The target was a helix-turn-helix transcriptional regulator from Stenotrophomonas.

Target sequence: MDMEVGTLSARIRFARVSSGLSQTELAKALGVNRATVGHWEREDGFSPTVDHLLDMARVMNVSMSWLAAGEDMKPSSEAGGTRSNLEARMVALSKHLPTPFLLHVVALMESAETYI

Starting minibinder sequence: SNMSVEEMRARLEAIKAFIEDSLANDPYLTEFERKNLQTLKAKVESLLGSLDEIEAGGLSEETREALETEVENNVYDLEWVVGLQKKKQAANQ

This is the structural model for those sequences.
Amino acid sequence: MDMEVGTLSARIRFARVSSGLSQTELAKALGVNRATVGHWEREDGFSPTVDHLLDMARVMNVSMSWLAAGEDMKPSSEAGGTRSNLEARMVALSKHLPTPFLLHVVALMESAETYI
Amino acid sequence: SNMSVEEMRARLEAIKAFIEDSLANDPYLTEFERKNLQTLKAKVESLLGSLDEIEAGGLSEETREALETEVENNVYDLEWVVGLQKKKQAANQ
């Protein structure tokens, strides 16, 4: 059973507290006033814009997919971000490749493993 | 501030005790939750240190009030996050 951070407002507050940031500190980092952060963290408050969500994900070092939709349980918080980004791009591209082409990509990757 | 220093300390100690018990005794704790609880514990210990500084009496009134407000706001946030963990533990029963 997953944690009860199933709403956007709850995920924003969870990420902020887990990052050790006050509402004021987050607001300063985003260039908004504290009251705006307060509204984002309440169920009856207005939603952030997409641009603000992107900035929040960056400032709090969490993945946009987890913040916006709760799809990823781990934040992309460490130096492995470059590798993780490449891996995500590979998965996304593979969804649109014709199967015969995808087979060649996999074969190339398997050939590279022989350099273990 | 709406909370005395004594109350802040009591609530922070209760949060710390819950975290320590969870880290030691919760068999369902995921790796992510374990790391999160360790981070929260470090924050609680820092806040307890801030209360020690307030009680030591060397701060200007303005600095003392600002620090008390900071600690109080963190207590509410920490209790909220710990409350999520408590609900998960109850659901695991």

Every verdict on binding, like every structure, came from a prediction rather than a measurement.

The first variant, L40M in the binder's second helix, ranked far higher than the start. Leucine had only grazed target V17, whereas methionine rested against target S18. Binder N36 traded its hydrogen bond to S18 for a packing contact, and binder T39 met target S19. The longer, more flexible side chain may have helped this helix settle onto the target. This variant became the current lead.

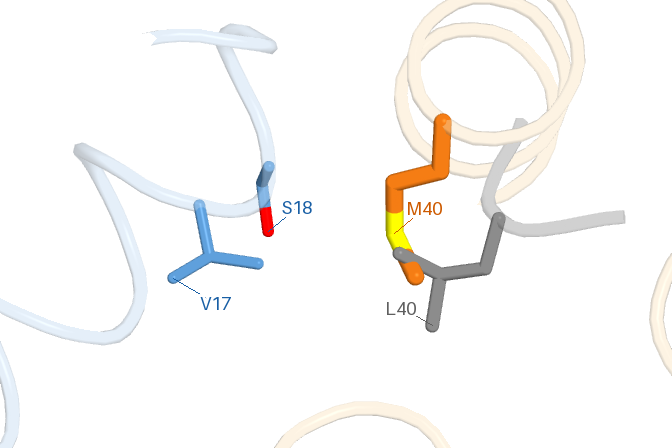
L40M beside target V17 and S18, with the old side chain in gray, the new one in orange and target residues in blue. Throughout, dashed lines are the polar contacts of just the one model drawn; the discussion ignores those that don't recur across predictions.

N36L, one turn earlier in that helix, was predicted to bind far worse than the current lead. Leucine still touched target S18 and also reached target F14, as did binder F32. However, binder T39 and M40 came away from target S19 and S18, suggesting that the added hydrophobic contact disturbed the fit farther along the helix.

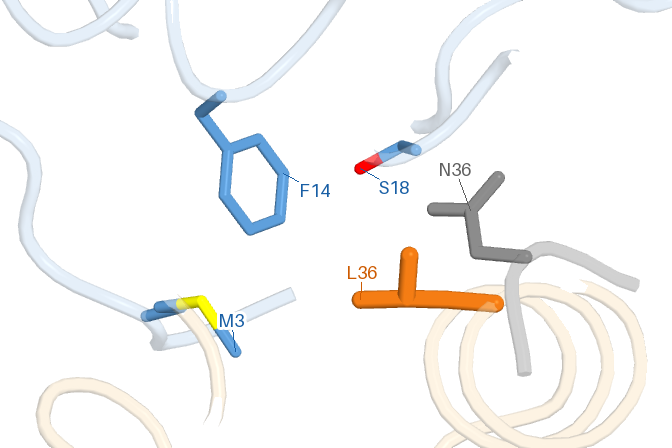
N36L with target M3, F14 and S18.

With L78I/Q85S, both in the binder's third helix, predicted affinity decreased sharply. Isoleucine only brushed target V17, much as leucine had, while serine gave up glutamine's faint contact with target M3. Binder M40 gained contact with V17. These small changes explained little. Both new residues favor helices less than those they replaced, but neither edit could be blamed separately.

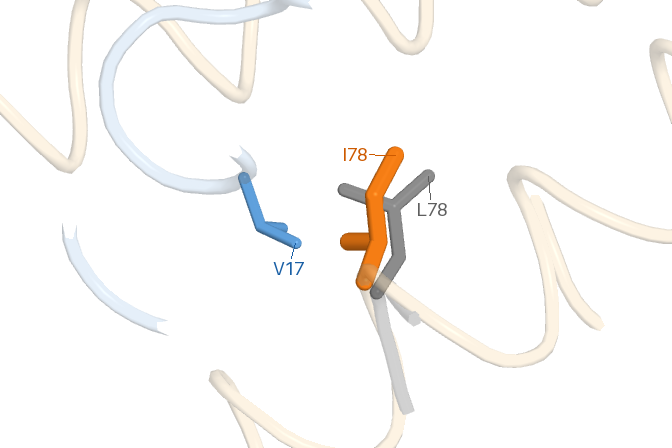
L78I next to target V17.

D77E, in the middle of the third helix, ranked far lower. Aspartate had formed salt bridges with target R13 and R16. Glutamate kept the R16 bridge and the packing against target V17, but lost R13 and came near the negative charge of target E41. Binder W80 also left target A10, and new contacts with target E4 did not compensate. The same charge on a longer side chain apparently fitted the arginine pair poorly.

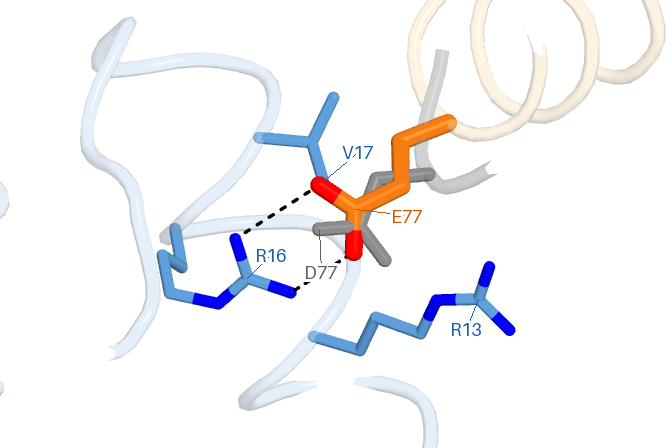
D77E among target R13, R16 and V17.

T30M/S46Q ranked higher, and both edits joined L40M in the current lead. Binder position 30 lay in a loop and position 46 in the second helix, and neither touched the target consistently before or after. The contacts therefore did not explain the gain or reveal which edit produced it.

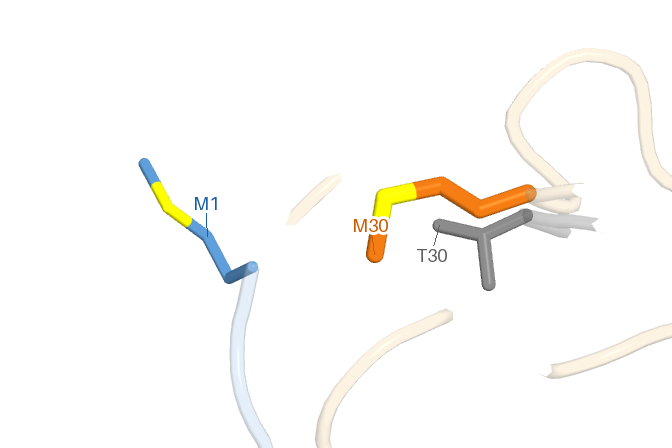
T30M shown with target M1.

Predicted affinity decreased with E70I, in the third helix. Glutamate had sat near target E25, a pairing of like charges, and isoleucine made no lasting target contact. Removing an apparent repulsion would ordinarily be expected to help, so the contacts left this result unexplained.

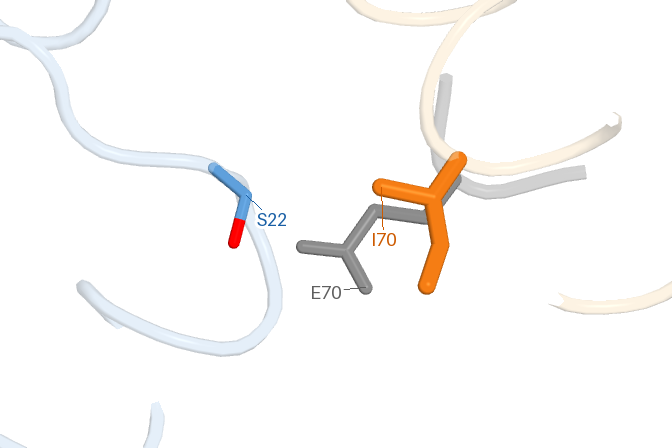
E70I shown with target S22.

The L78E variant ranked far worse. The binder's leucine had been at the margin of contact with target V17, and with glutamate the binder could not be placed reliably on the target. A charge may have been costly beside that hydrophobic residue, or leucine may have supported the binder's own fold.

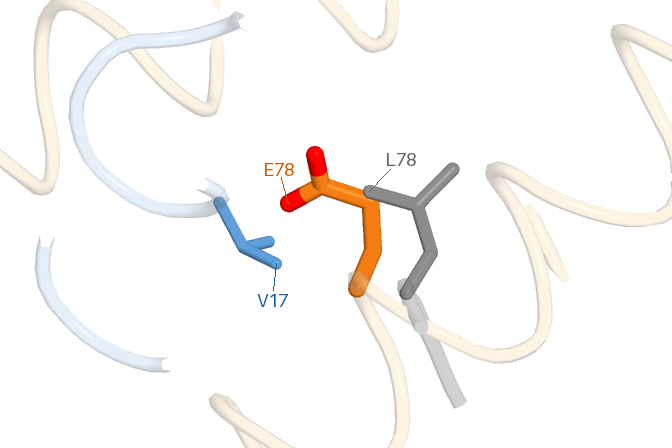
L78E shown with target V17.

K43D/E70D was predicted to bind much worse. In the current lead, K43 on the second helix lay against target G20 and formed a salt bridge with target E25, the acid near binder E70. The variant gave no dependable binding arrangement from which to read new contacts. Reversing the charge at 43 plausibly turned attraction into repulsion, although its effect was not separated from that of shortening residue 70.

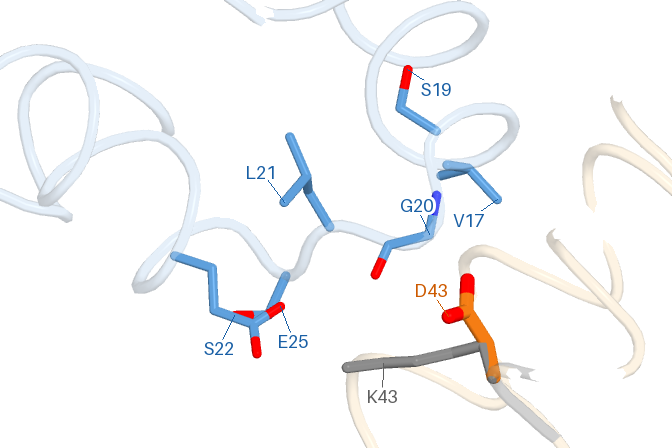
K43D, with the variant laid onto the earlier design's pose, near target V17, S19, G20, L21, S22 and E25.

N74Q/W80D, a pair of edits in the third helix, ranked far lower. Glutamine packed against target S22, which asparagine had scarcely reached. Tryptophan had spread across target V5, A10, R13 and F14, whereas aspartate touched only R13, forming a salt bridge with it. Binder E70 also no longer sat near target E25. Loss of the broad aromatic surface seemed the likelier cause, though this variant alone could not establish that.

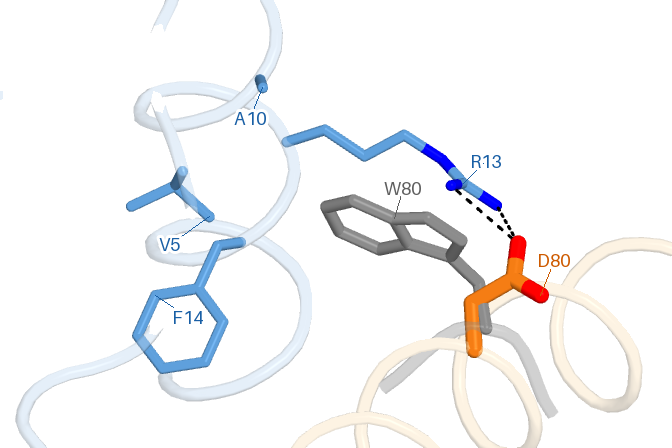
W80D with target V5, A10, R13 and F14.

W80F brought a large decrease in predicted affinity. Phenylalanine stayed against target R13 and F14 but did not reach V5 or A10. Elsewhere, binder K43 lost its packing with target G20 and its salt bridge with target E25, and binder E70 moved away from E25. An aromatic ring alone was apparently insufficient, and the larger indole of tryptophan may have helped seat the whole binder.

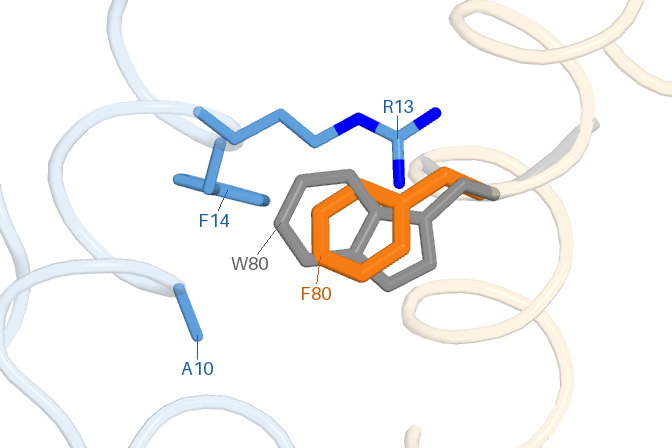
W80F with target A10, R13 and F14, the old binder laid onto the new pose.

At the neighboring binder position, V81Y ranked much worse. Tyrosine touched target F14 and V17, just as valine had, but binder M40, K43 and W80 lost their packing with target S18, G20 and V5, respectively. Binder N36 regained its hydrogen bond to S18. The bulky ring probably acted as a wedge where a small side chain had allowed a close approach.

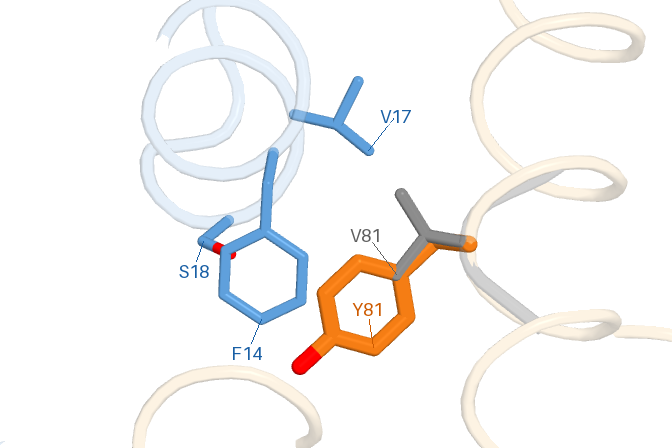
V81Y with target F14, V17 and S18, the old binder overlaid on the new pose.

E70R was predicted to bind worse than the current lead. A positive side chain could in principle have paired with target E25, but arginine found no stable partner on the target. The like-charge pairing disappeared, and so did the contact between binder W80 and target V5. A nearby opposite charge evidently did not guarantee a salt bridge.

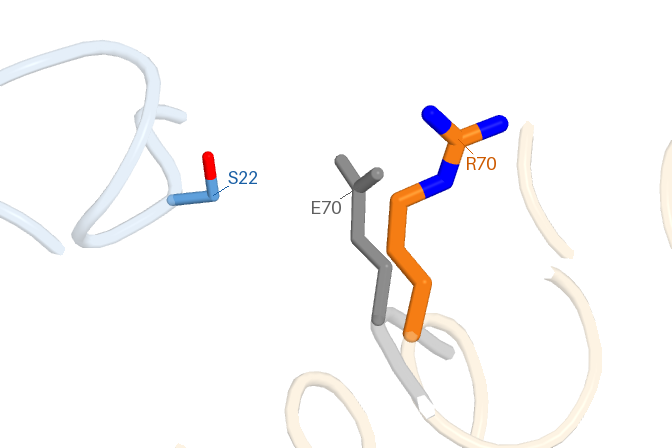
E70R shown with target S22.

E70M ranked lower as well. Methionine removed the negative charge near target E25 without engaging the target, and binder W80 again lost target V5. Branched, positive and flexible nonpolar replacements had now all fallen below glutamate, which suggested that it contributed something its own contacts did not reveal.

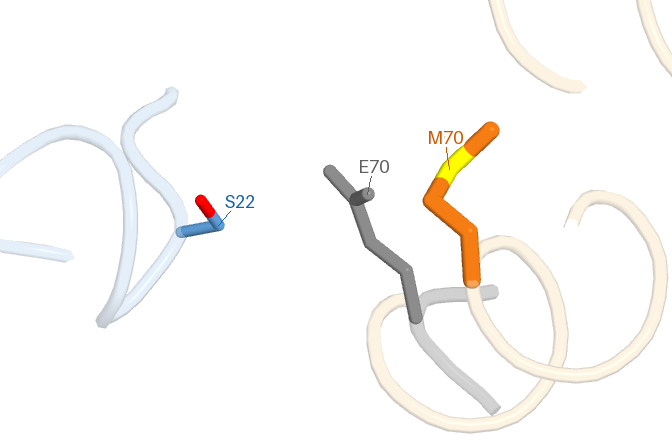
E70M shown with target S22.

With N74Q alone, predicted affinity increased, and the edit was carried into the current lead. Glutamine's extra methylene turned a glancing touch on target S22 into packing. Binder E70 now formed a hydrogen bond with target T24 instead of sitting near E25, and binder K87 packed against target E4. The added reach seemed to improve the fit at this polar edge. The result also pointed to W80D as the damaging half of N74Q/W80D.

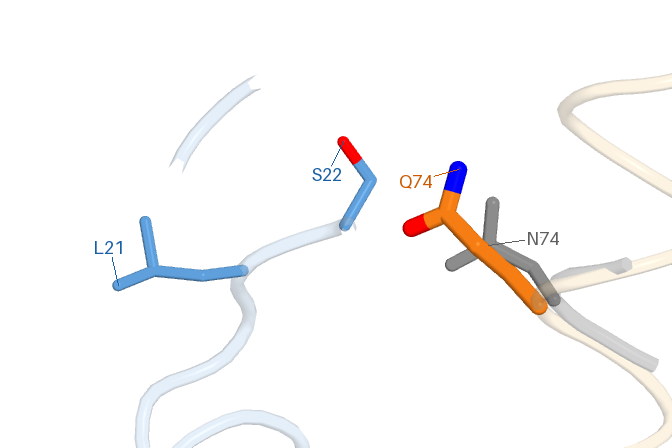
N74Q beside target L21 and S22.

M30R left the ranking essentially unchanged and was not kept. Neither methionine nor arginine made a persistent target contact from this binder loop, which was consistent with the position accepting such different side chains.

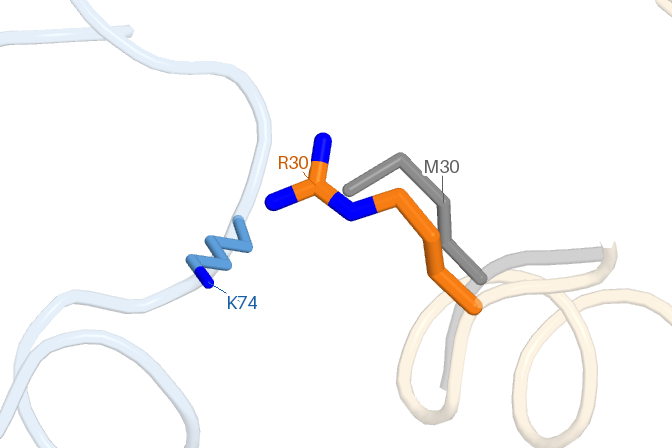
M30R shown with target K74.

L84R, late in the third helix, ranked worse. Leucine had packed against target E4 and F14. Arginine kept F14 and formed a hydrogen bond to the backbone of E4, but binder W80 lost target V5 and binder K87 stopped packing against E4. The new polar bond apparently did not repay the lost packing or the cost of placing a charge beside a hydrophobic patch.

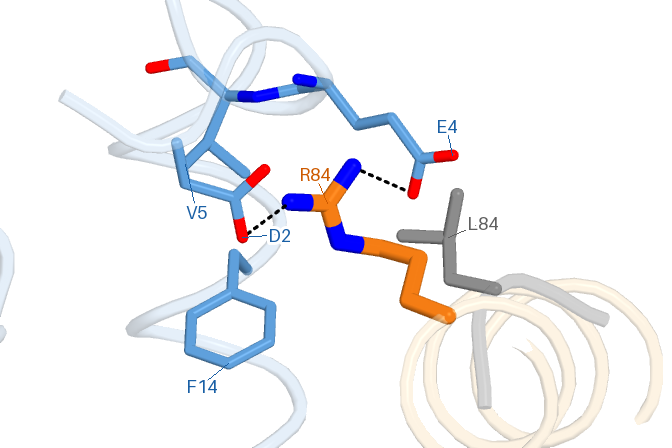
L84R among target D2, E4, V5 and F14.

E70H/L84W was predicted to bind far worse. Histidine gave up the hydrogen bond to target T24 and only skimmed target S22, while tryptophan kept target F14 but exchanged E4 for M3. The binder shifted on the target, its W80 leaving V5 and its K87 losing both packing and a salt bridge with E4. Extra bulk at 84, the lost bond at 70 or both could have been responsible.

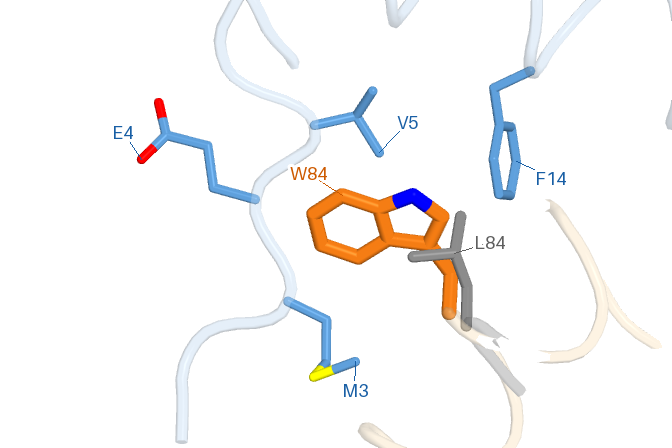
L84W among target M3, E4, V5 and F14.

Predicted affinity stayed about level with K87D, and the current lead kept its lysine. That residue, near the end of the third helix, had both packed against target E4 and formed a salt bridge with it, while aspartate made no regular contact. Exposed salt bridges often add little because water solvates the separated charges well, which may have been the case here.

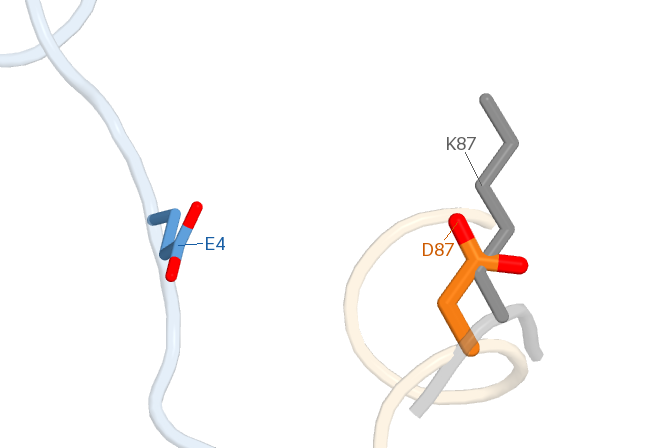
K87D shown with target E4.

W80F, this time made in the design carrying N74Q, ranked lower than the current lead. Phenylalanine again held target R13 and F14 while missing V5 and A10. The binder moved, its E70 losing the hydrogen bond to target T24 and its L84 and K87 no longer packing against target E4. The penalty was milder than before, but in both backgrounds the smaller ring appeared to unsettle contacts well beyond its own.

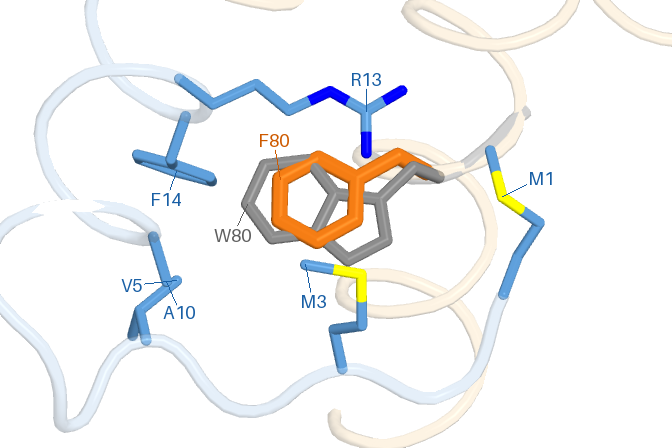
W80F with target M1, M3, V5, A10, R13 and F14, the old binder laid onto the new pose.

The best design overall was L40M/T30M/S46Q/N74Q, which ranked far higher than the start and had a confidently predicted interface.

Final sequence: SNMSVEEMRARLEAIKAFIEDSLANDPYLMEFERKNLQTMKAKVEQLLGSLDEIEAGGLSEETREALETEVENQVYDLEWVVGLQKKKQAANQ

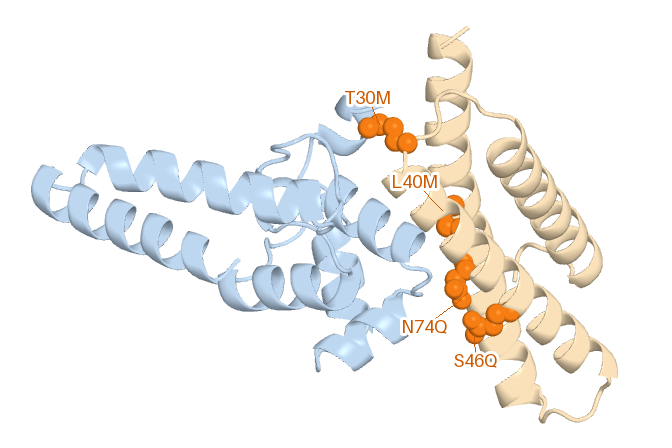
The whole final complex, with the target in pale blue, the binder in pale orange and side chains that differ from the start as orange spheres.

Taken together, the predictions favored a binder whose third helix covered the hydrophobic surface around target F14 and V17 with closely sized side chains. This meant a broad tryptophan at 80 reaching across to target V5 and A10, a small valine at 81, and leucines at 78 and 84. Beside that patch, they favored a short aspartate at 77 bridging target R13 and R16. At the polar edge, the preferred residues were glutamine at 74 against target S22 and glutamate at 70, which in the best design formed a hydrogen bond with target T24.

On the binder's second helix, the favored arrangement placed a flexible methionine at 40 and a polar asparagine at 36 against target S18, with a lysine at 43 meeting target G20 and E25. Binder T39 rested on target S19, and binder F32 on target K74 and P75, though neither position was varied. The salt bridge from binder K87 appeared dispensable, and loop position 30 accepted methionine or arginine about equally.

The predictions argued against shrinking binder residue 80, enlarging 81, lengthening 77, putting leucine at 36, introducing charge at 78 or 84, replacing the glutamate at 70, and probably reversing the charge at 43. Several lower-ranked variants gained a local contact while losing others elsewhere, so the side chains favored against this target seemed to be those that let both helices sit against it together.